# A minibinder against 6-carboxy-5,6,7,8-tetrahydropterin synthase

The target was 6-carboxy-5,6,7,8-tetrahydropterin synthase from Gammaproteobacteria, possibly a single domain of the enzyme. Its site spanned several strands, neighbouring loops and parts of helices, offering hydrophobic side chains, charged groups and accessible backbone.

Target sequence: MGANTTTNANTYVSKVAIEVVRESLHFSAAHFTIFSATKRERIHGHNFRLNGIFECEVDSNGLCFDYGDLKQVLQSLCDSLDELFLIPADSPYLDISTQGKSTHVTFNDETISVPTQDIRLLPLRNITVEELANWVALQLANDKNFQSLGISKMTIKVASGSAQWGVVDKDLN

Starting binder, 76 residues: MSYTAEDLRALENRSERHLESLEALGEPDAAELARRFLPFPIPFGDDQEAYIRAFLDYYRSQAEEYRRLAERLERQ

The predicted pose of the binder on its target:
């Protein structure tokens, strides 16, 4: 029996969406897009932003989940990418090697050498907004704290600057 | 995106090189490599051995998976 004793129960919707948009959900990272075995962008960076829309059931108190817990997971993901050079681990066009404290990334016989502590490998074919949105969705889907929130569907949006958003929808049922 | 068998062999070789790089490092440097080369954030804090174990598990599994996929394509 529900708590729907007063108003029109046929119009009440217990499944709702919470959109999370926060200025703190951002990361500044270096990257380059790979177009083929012989063409890539030059190294450059973006101020990326992360937004999400999360579908949930409203409980007897009119609440879906602890928004602080969700914000903390999202913030941790952003912080894990911030101020790093992002490298696509699944690209077959890179040769990646580490010696001592340095990592060497070779593309088409051109080598970029950086301190290992300045990079992050991501399980992606490219570092683009669409691939980063996929990565965030994958991390959330596999995160125990996120799983405990009872979210049934998510839409992850990643932007590079103000112009382009990569958008991923994922059903968690 | 579909990969060729040659692409998958390159990815297999890369995973094996990551394992070799880790094995050549002392523990603090190996843990830092693991922090940067594991494809997801892992909250092991200061536990250097946990990072190294996760790295070994991940990249051994990756190398095996890429080899399996490459062999499948090579057999047609």
């Amino acid at each position: 029996m529900g708590a729907n004793t007063t108003t029109n129960a046929n119009t009440y919707v217990s499944k709702v969406a919470i959109e999370v948009v926060r200025e703190s959900l951002h990361f500044s990272a270096a990257h380059f897009t790979i177009f083929s075995a012989t063409k890539r962008e030059r190294i450059h960076g973006h101020n990326f932003r992360l937004n999400g829309i999360f579908e949930c059931e409203v409980d007897s108190n009119g609440l879906c989940f602890d928004y602080g817990d969700l914000k903390q997971v999202l913030q941790s993901l952003c912080d894990s990418l911030d101020e790093l050079f992002l490298i696509p681990a699944d690209s077959p066009y890179l040769d990646i090697s580490t010696q001592g404290k340095s990592t060497h990334v070779t593309f088409n016989d051109e080598t970029i050498s950086v301190p290992t502590q300045d990079i992050r490998l991501l399980p992606l074919r490219n570092i683009t907004v669409e691939e980063l949105a996929n990565w965030v969705a994958l991390q959330l889907a596999n995160d125990k704290n996120f799983q405990s929130l009872g979210i049934s569907k998510m839409t992850i949006k990643v932007a590079s600057g103000s112009a382009q958003w990569g958008v991923v929808d994922k059903d968690l049922n | 995106m579909s990969y060729t068998a040659e692409d998958l062999r390159a990815l297999e070789n890369r995973s094996e090189r990551h394992l070799e790089s880790l094995e050549a490092l002392g523990e603090p440097d190996a843990a830092e490599l693991a922090r940067r080369f594991l494809p997801f954030p892992i909250p092991f804090g200061d536990d250097q051995e946990a990072y190294i174990r996760a790295f070994l598990d991940y990249y051994r599994s990756q190398a095996e998976e890429y080899r399996r996929l490459a062999e499948r394509l090579e057999r047609q």

All structures and binding outcomes here were predictions, unsupported by any experimental measurement.

In the starting model, the binder's first helix ran along the target from Ala89 to Thr98. Its second helix met a patch including target Thr116, Ile119 and Leu121, and the following loop reached target Pro123 and Trp135. Each mutant was made from, and compared with, the best design so far, called the reference. Residues below belong to the binder unless assigned to the target.

## The first helix and the loops flanking the second

Ser21 to Asp with Phe40 to Trp was predicted to boost binding greatly. In the first helix, Asp21 did what serine had done, resting against target Thr98 and hydrogen bonding to its backbone. In the loop after the second helix, Phe40 had only grazed target Arg120 and Gln139, whereas Trp40 made a backbone hydrogen bond to that arginine. The larger ring may have repositioned the loop, but either substitution could have supplied the gain. Both were carried into the new reference.

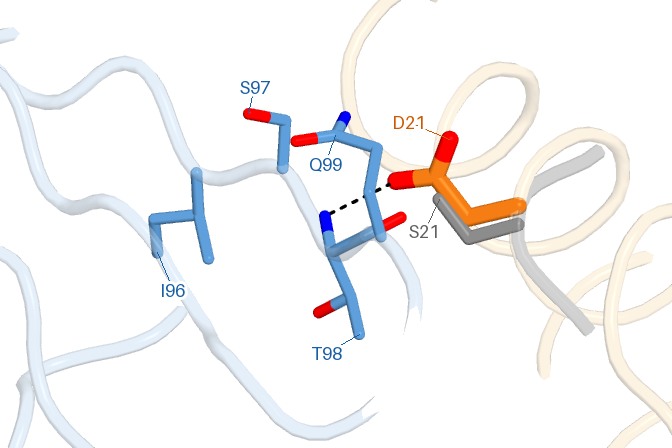
Ser21 to Asp beside target Ile96, Ser97, Thr98 and Gln99, with the old side chain gray, the new one orange and target residues blue. Throughout, dashed lines are the polar contacts of just the one model drawn; the text counts only contacts that most of the models share.

Leu25 to Lys with Asp29 to Leu came out far behind in the prediction. Leu25, in the loop between the first two helices, had lain against target Gly100, while Asp29 in the second helix formed a salt bridge with target Lys101. The mutant could not be placed reliably on the target. Removing an acid and adding a positive charge near that lysine plausibly turned attraction into repulsion.

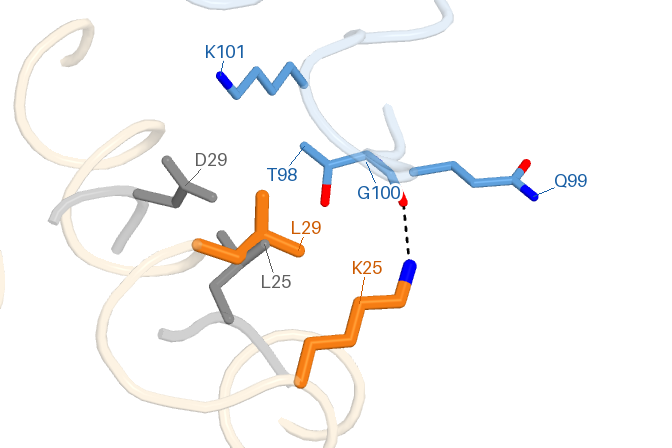
Asp29 to Leu and Leu25 to Lys near target Thr98, Gln99, Gly100 and Lys101.

Leu33 to Pro with Trp40 to Tyr gave a much poorer predicted binder, with no dependable bound arrangement. Leu33 had contacted target Thr98 from the second helix. Proline lacks the amide hydrogen needed for helical hydrogen bonding, making it the likelier culprit, since tyrosine could in principle have kept the backbone bond from position 40 to target Arg120.

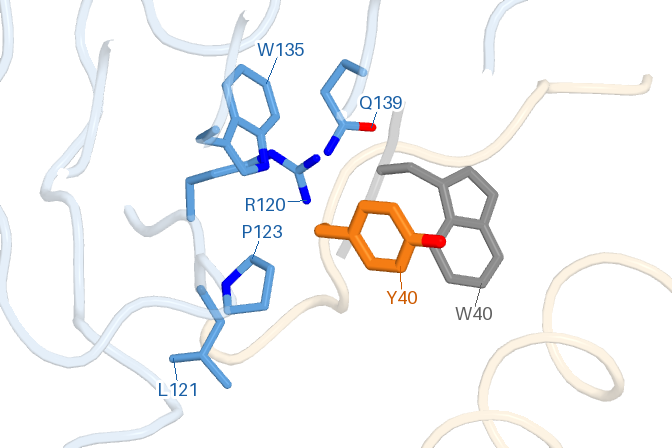
Trp40 to Tyr, overlaid on the reference pose, with target Arg120, Leu121, Pro123, Trp135 and Gln139.

## The second helix and the surface around target Leu121

Arg36 to Met with Tyr59 to Asp underperformed badly in silico. Arg36 had reached from the second helix across target Thr116, Gln117 and Ile119, hydrogen bonding to the backbone of target Gln117 and pairing main chains with target Leu121. Tyr59, in the third helix, had only brushed that leucine. The mutant's placement was uncertain. Methionine offers a long side chain without arginine's hydrogen bond donors, which may explain the loss, although aspartate could also have disturbed the binder's fold.

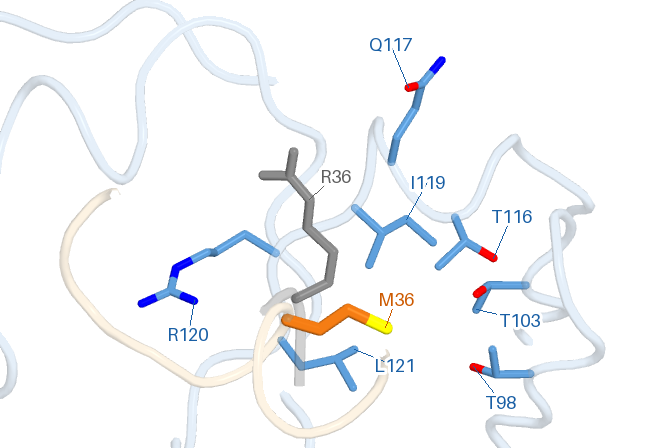
Arg36 to Met among target residues including Thr116, Gln117, Ile119 and Leu121.

Leu33 to Tyr with Phe37 to Leu was far inferior by the score, and no convincing complex emerged. Phe37 had nestled among target Ile96, Thr103, Ile119 and Leu121, a largely hydrophobic patch suited to a broad ring. Leucine may have underfilled it, while tyrosine, one helical turn away, may have crowded target Thr98.

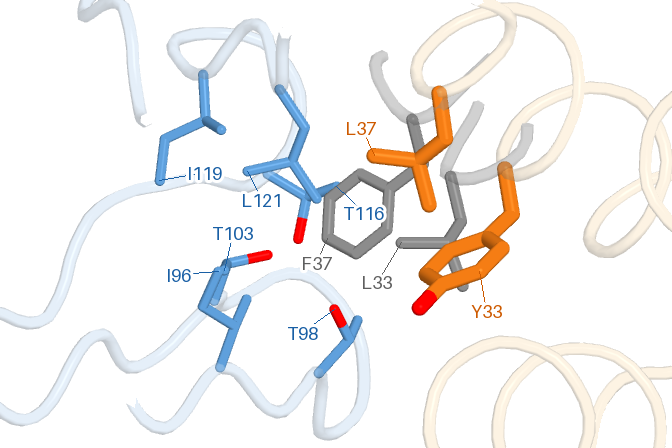
Phe37 to Leu and Leu33 to Tyr with target Ile96, Thr98, Thr103, Thr116, Ile119 and Leu121.

## From the amino terminus to the loop after the second helix

Ser2 to Tyr with Arg17 to Leu was predicted to diminish binding sharply. In the reference, Ser2 in the terminal loop had only skimmed target Arg125, and Arg17 in the first helix had only slight contact with target Asp95, Ile96 and Ser97. Such marginal contacts did not explain why the mutant lacked a reliable binding mode.

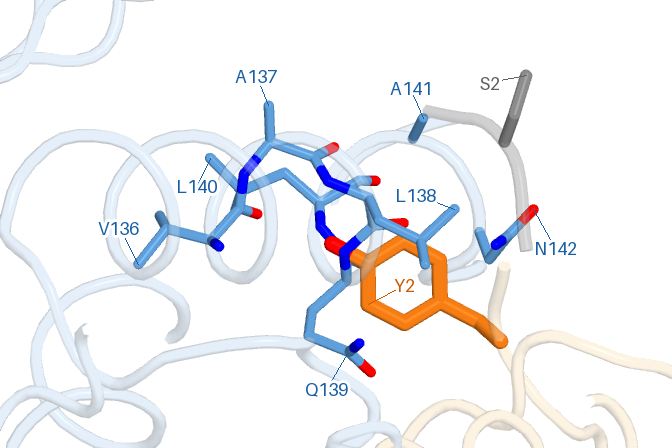
Ser2 to Tyr, overlaid on the reference pose, with target residues Val136 through Asn142.

Arg14 to Asn with Phe37 to Gln fell far behind in the prediction, leaving the complex unresolved. From the first helix, Arg14 had hydrogen bonded to the backbone of target Ala89, Ser91 and Leu94 and leaned on target Ile96. Asparagine was probably too short to span that loop, and glutamine put a polar amide where Phe37 had covered hydrophobic surface.

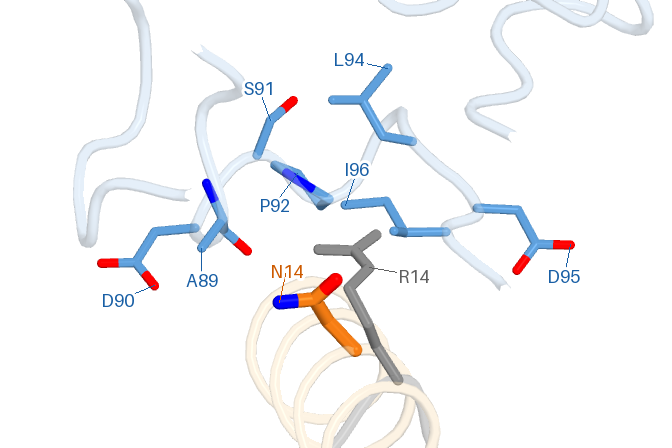
Arg14 to Asn, overlaid on the reference pose, near target Ala89, Ser91, Leu94 and Ile96.

Combining Asp29 to Gly with Leu38 to Glu produced a far poorer predicted binder whose position was uncertain. Glycine removed the acid that paired with target Lys101 and may have loosened the second helix. Leu38, just beyond that helix, had bonded to target Arg120 through its backbone. Glutamate retained those atoms, so any harm it did was probably indirect.

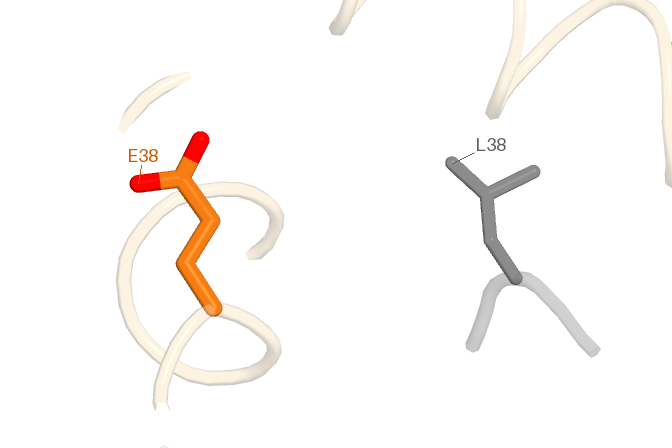
Leu38 to Glu, overlaid on the reference pose, with no target residue near enough to be drawn.

Leu33 to Ser with Pro39 to Leu strongly underperformed in silico and yielded no trustworthy complex. Pro39 had sat against target Pro123 and made a backbone hydrogen bond to target Trp135. Its ring may have held the loop in shape for both contacts, while serine at position 33 offered target Thr98 much less nonpolar surface than leucine had.

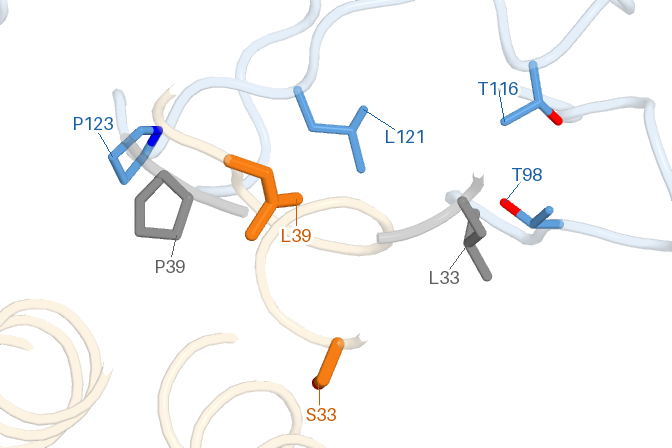
Pro39 to Leu and Leu33 to Ser with target Thr98, Thr116, Leu121 and Pro123.

Ser2 to Gly with Phe37 to Gln was greatly inferior by the score, without a credible docking position. Ser2 had scarcely met target Arg125, so losing the ring against target Ile96, Ile119 and Leu121 seemed the likelier cause. Glutamine at position 37 had now fared poorly alongside two different substitutions, strengthening that inference.

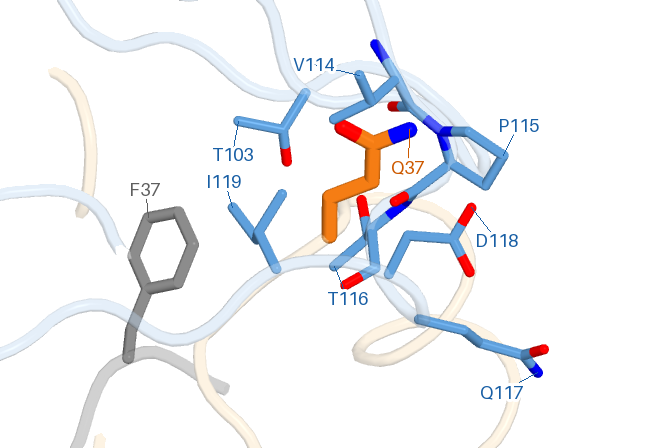
Phe37 to Gln, overlaid on the reference pose, with target Thr103 and Val114 through Ile119.

## The target's Asp90 loop and Ile96 strand

Tyr3 to His with Leu33 to Ile was predicted to diminish binding substantially. In the terminal loop, Tyr3 had lain against target Pro92 and Arg125, hydrogen bonding to that arginine and to the backbone of target Asp90. The smaller histidine only grazed those residues, whereas Ile33 kept the contact with target Thr98. This pointed to tyrosine's reach and hydroxyl as important, though isoleucine's weaker preference for helices could have contributed.

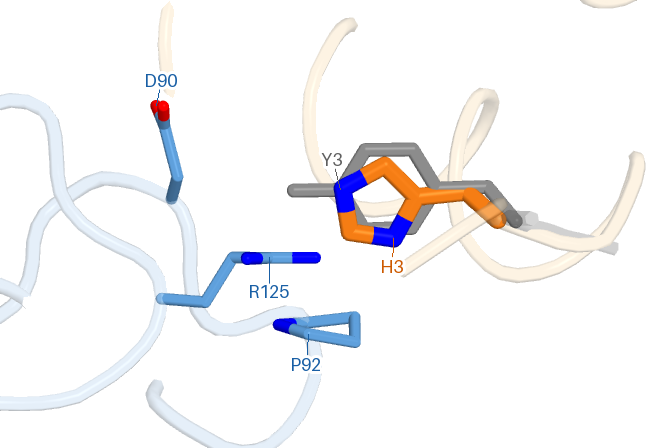
Tyr3 to His beside target Asp90, Pro92 and Arg125.

With Leu11 to Glu and Arg14 to Phe, both in the first helix, the mutant came out far behind in the prediction and could not be positioned with confidence. Leu11 had rested on target Asp90, which glutamate would be expected to repel. Phenylalanine could not donate the hydrogen bonds that Arg14 had made to the target backbone.

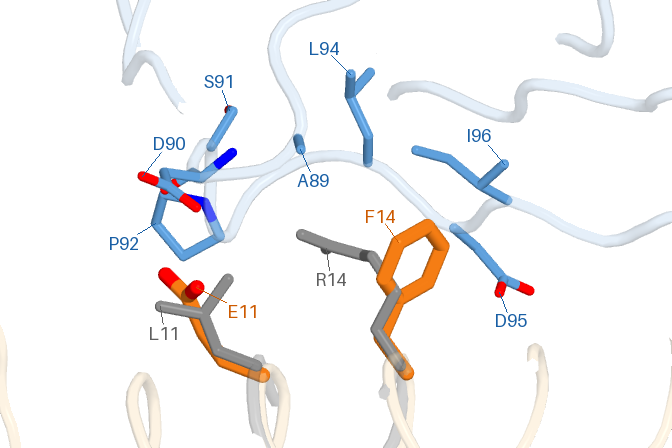
Arg14 to Phe and Leu11 to Glu, overlaid on the reference pose, near target Ala89, Asp90, Ser91, Leu94 and Ile96.

Asp7 to Glu with Phe37 to Met made a much poorer predicted binder. In the first helix, Asp7 had pressed against target Pro92, but the longer glutamate merely brushed target Arg125. Met37 retained target Leu121 while losing target Ile96, Thr103 and Ile119. Both positions thus shed contacts, and hydrophobicity alone apparently could not replace the shape of a ring.

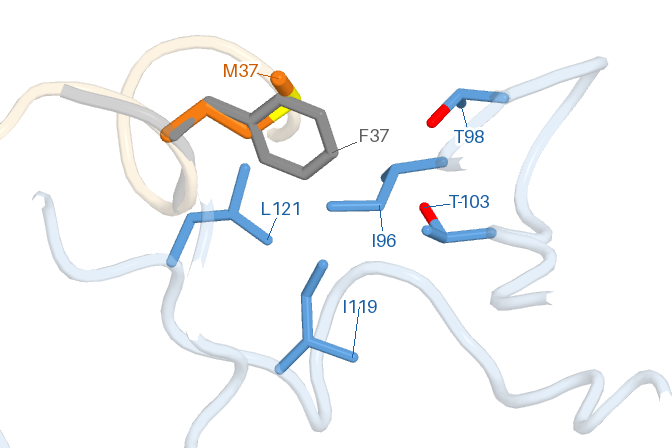
Phe37 to Met with target Ile96, Thr98, Thr103, Ile119 and Leu121.

Arg14 to Gln with Trp40 to Phe outperformed the reference in silico. Gln14 gave up arginine's bonds to target Ala89, Ser91 and Leu94 and instead hydrogen bonded to the backbone of target Ile96, while still lying against that residue. Restoring Phe40 lost the backbone bond to target Arg120 and left only glancing contact with target Trp135 and Gln139. A backbone bond from Met1 to target Arg125 also disappeared.

The prediction therefore improved despite lost hydrogen bonds. Glutamine's amide, which can both donate and accept them, may have suited the target strand particularly well, but its effect was not separated from the reversion's. This mutant became the reference, carrying Gln14, Asp21 and Phe40.

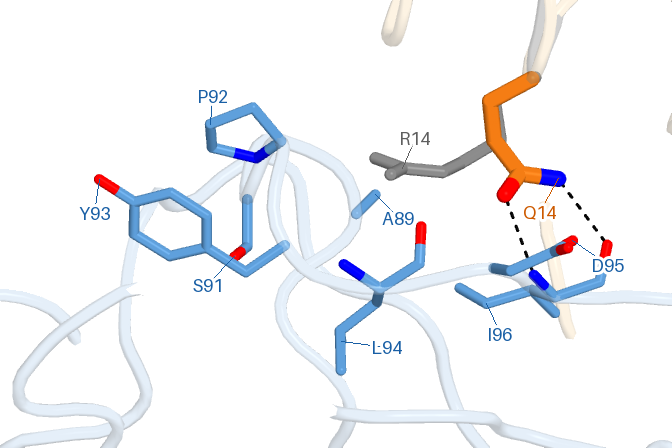
Arg14 to Gln near target Ala89, Ser91, Leu94, Asp95 and Ile96.

## The helices against the target strands

Arg36 to Phe with Leu38 to Asn was far inferior by the score, and its bound arrangement was doubtful. Arg36 had sat close to the like charge of target Arg120, but any relief from removing it came at the expense of the donors for the backbone of target Gln117. Leu38 had only skimmed target Arg120 and Leu121, so the arginine seemed the greater loss.

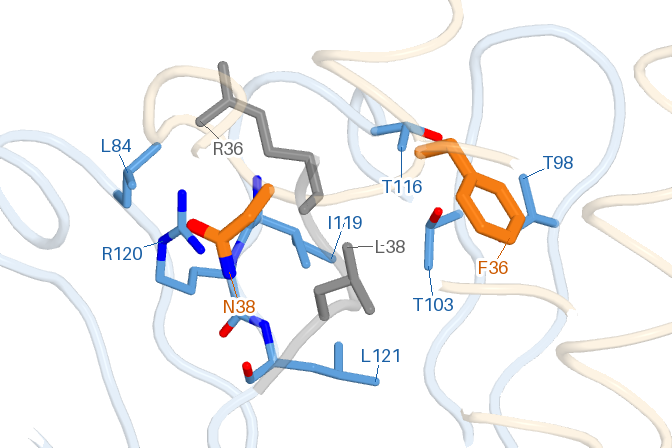
Arg36 to Phe and Leu38 to Asn, overlaid on the reference pose, near target Thr116, Ile119, Arg120 and Leu121.

His18 to Leu with Tyr58 to Trp came out behind in the prediction. In the first helix, leucine preserved histidine's contact with target Ile96. In the third, Tyr58's faint contact with target Pro123 gave way to a tryptophan with no consistent target partner. These small differences did not clearly account for the decline.

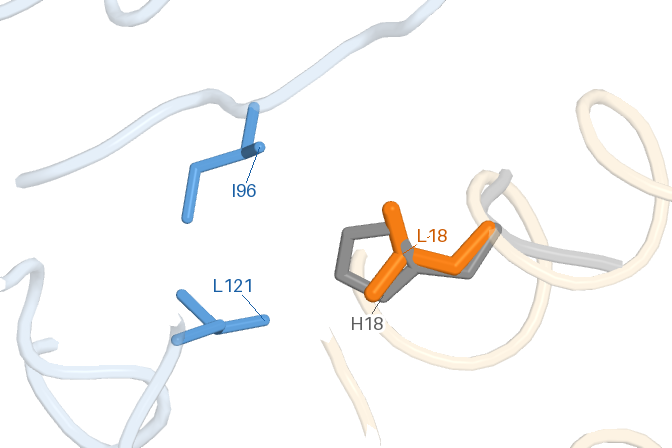
His18 to Leu beside target Ile96 and Leu121.

Glu32 to Gln with Arg35 to Glu, both in the second helix, left predicted binding essentially unchanged. Gln32 stayed against target Gln117. Glu35 kept the backbone bond to target Arg120 and added a salt bridge with it, while Arg36 gained a hydrogen bond to the backbone of target Ile119. The cost of stripping water from polar groups may have offset these additions. Neither substitution was kept.

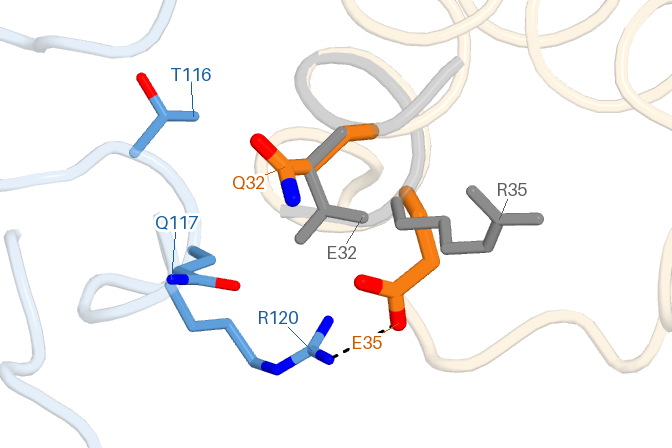
Glu32 to Gln and Arg35 to Glu with target Thr116, Gln117 and Arg120.

Gln14 to Lys with Leu33 to Gln underperformed severely in silico, with no reliable placement. Lysine removed the amide suited to the backbone of target Ile96, and glutamine made the surface facing target Thr98 polar. Because arginine had been tolerated at position 14, positive charge alone was an unlikely explanation.

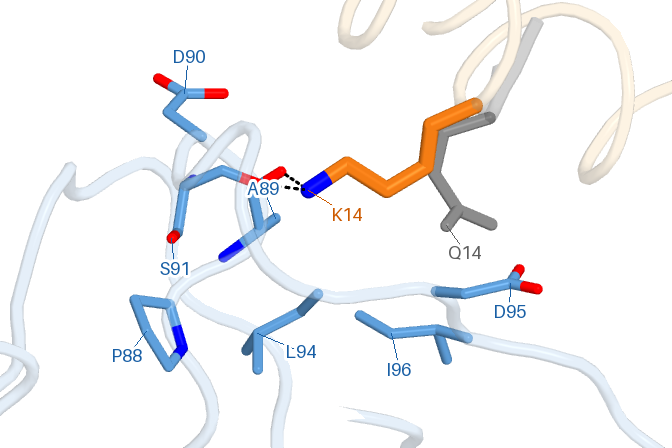
Gln14 to Lys near target Ala89, Asp90, Ser91, Leu94 and Ile96.

## The whole interface

The best design overall came from the mutant pairing Arg14 to Gln with Trp40 to Phe. It differed from the start only by Arg14 to Gln and Ser21 to Asp, yet was a far better predicted binder, with a confidently modelled interface.

Final sequence: MSYTAEDLRALENQSERHLEDLEALGEPDAAELARRFLPFPIPFGDDQEAYIRAFLDYYRSQAEEYRRLAERLERQ

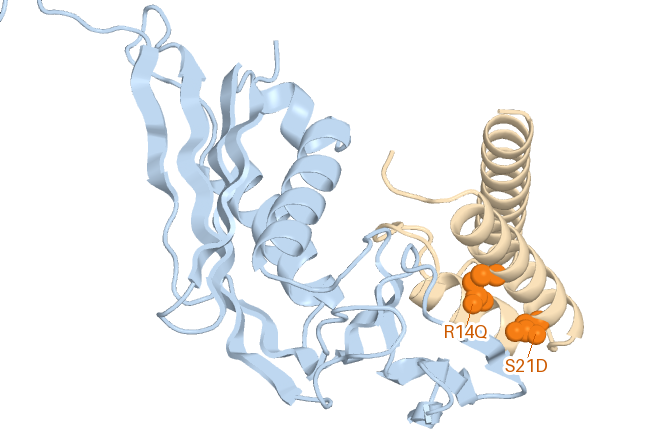
The final complex, with the target pale blue, the binder pale orange and side chains that differ from the start as orange spheres.

The predictions favored a hydrophobic centre, with Phe37 against target Ile96 and Leu121 and Leu33 against target Thr98. Around it, they favored polar groups able to reach target backbone: Tyr3 at target Asp90, Gln14 at target Ile96, Asp21 at target Thr98 and Arg36 at target Gln117. At the margins, the best design kept acidic Asp29 opposite target Lys101, basic Arg17 opposite target Asp95, nonpolar Leu11 and Leu25 against target loops, and rigid Pro39 and Pro41 near target Trp135. Tryptophan at position 40 was dispensable, and the mutant with an extra salt bridge to target Arg120 gained nothing evident.

Because substitutions came in pairs, each positional preference remained an inference. The predictions most consistently disfavored mutants that replaced Phe37 or Leu33. They also argued against shortening Tyr3, removing Arg36 or Pro39, neutralizing Asp29, and placing like charges beside target Asp90 or Lys101.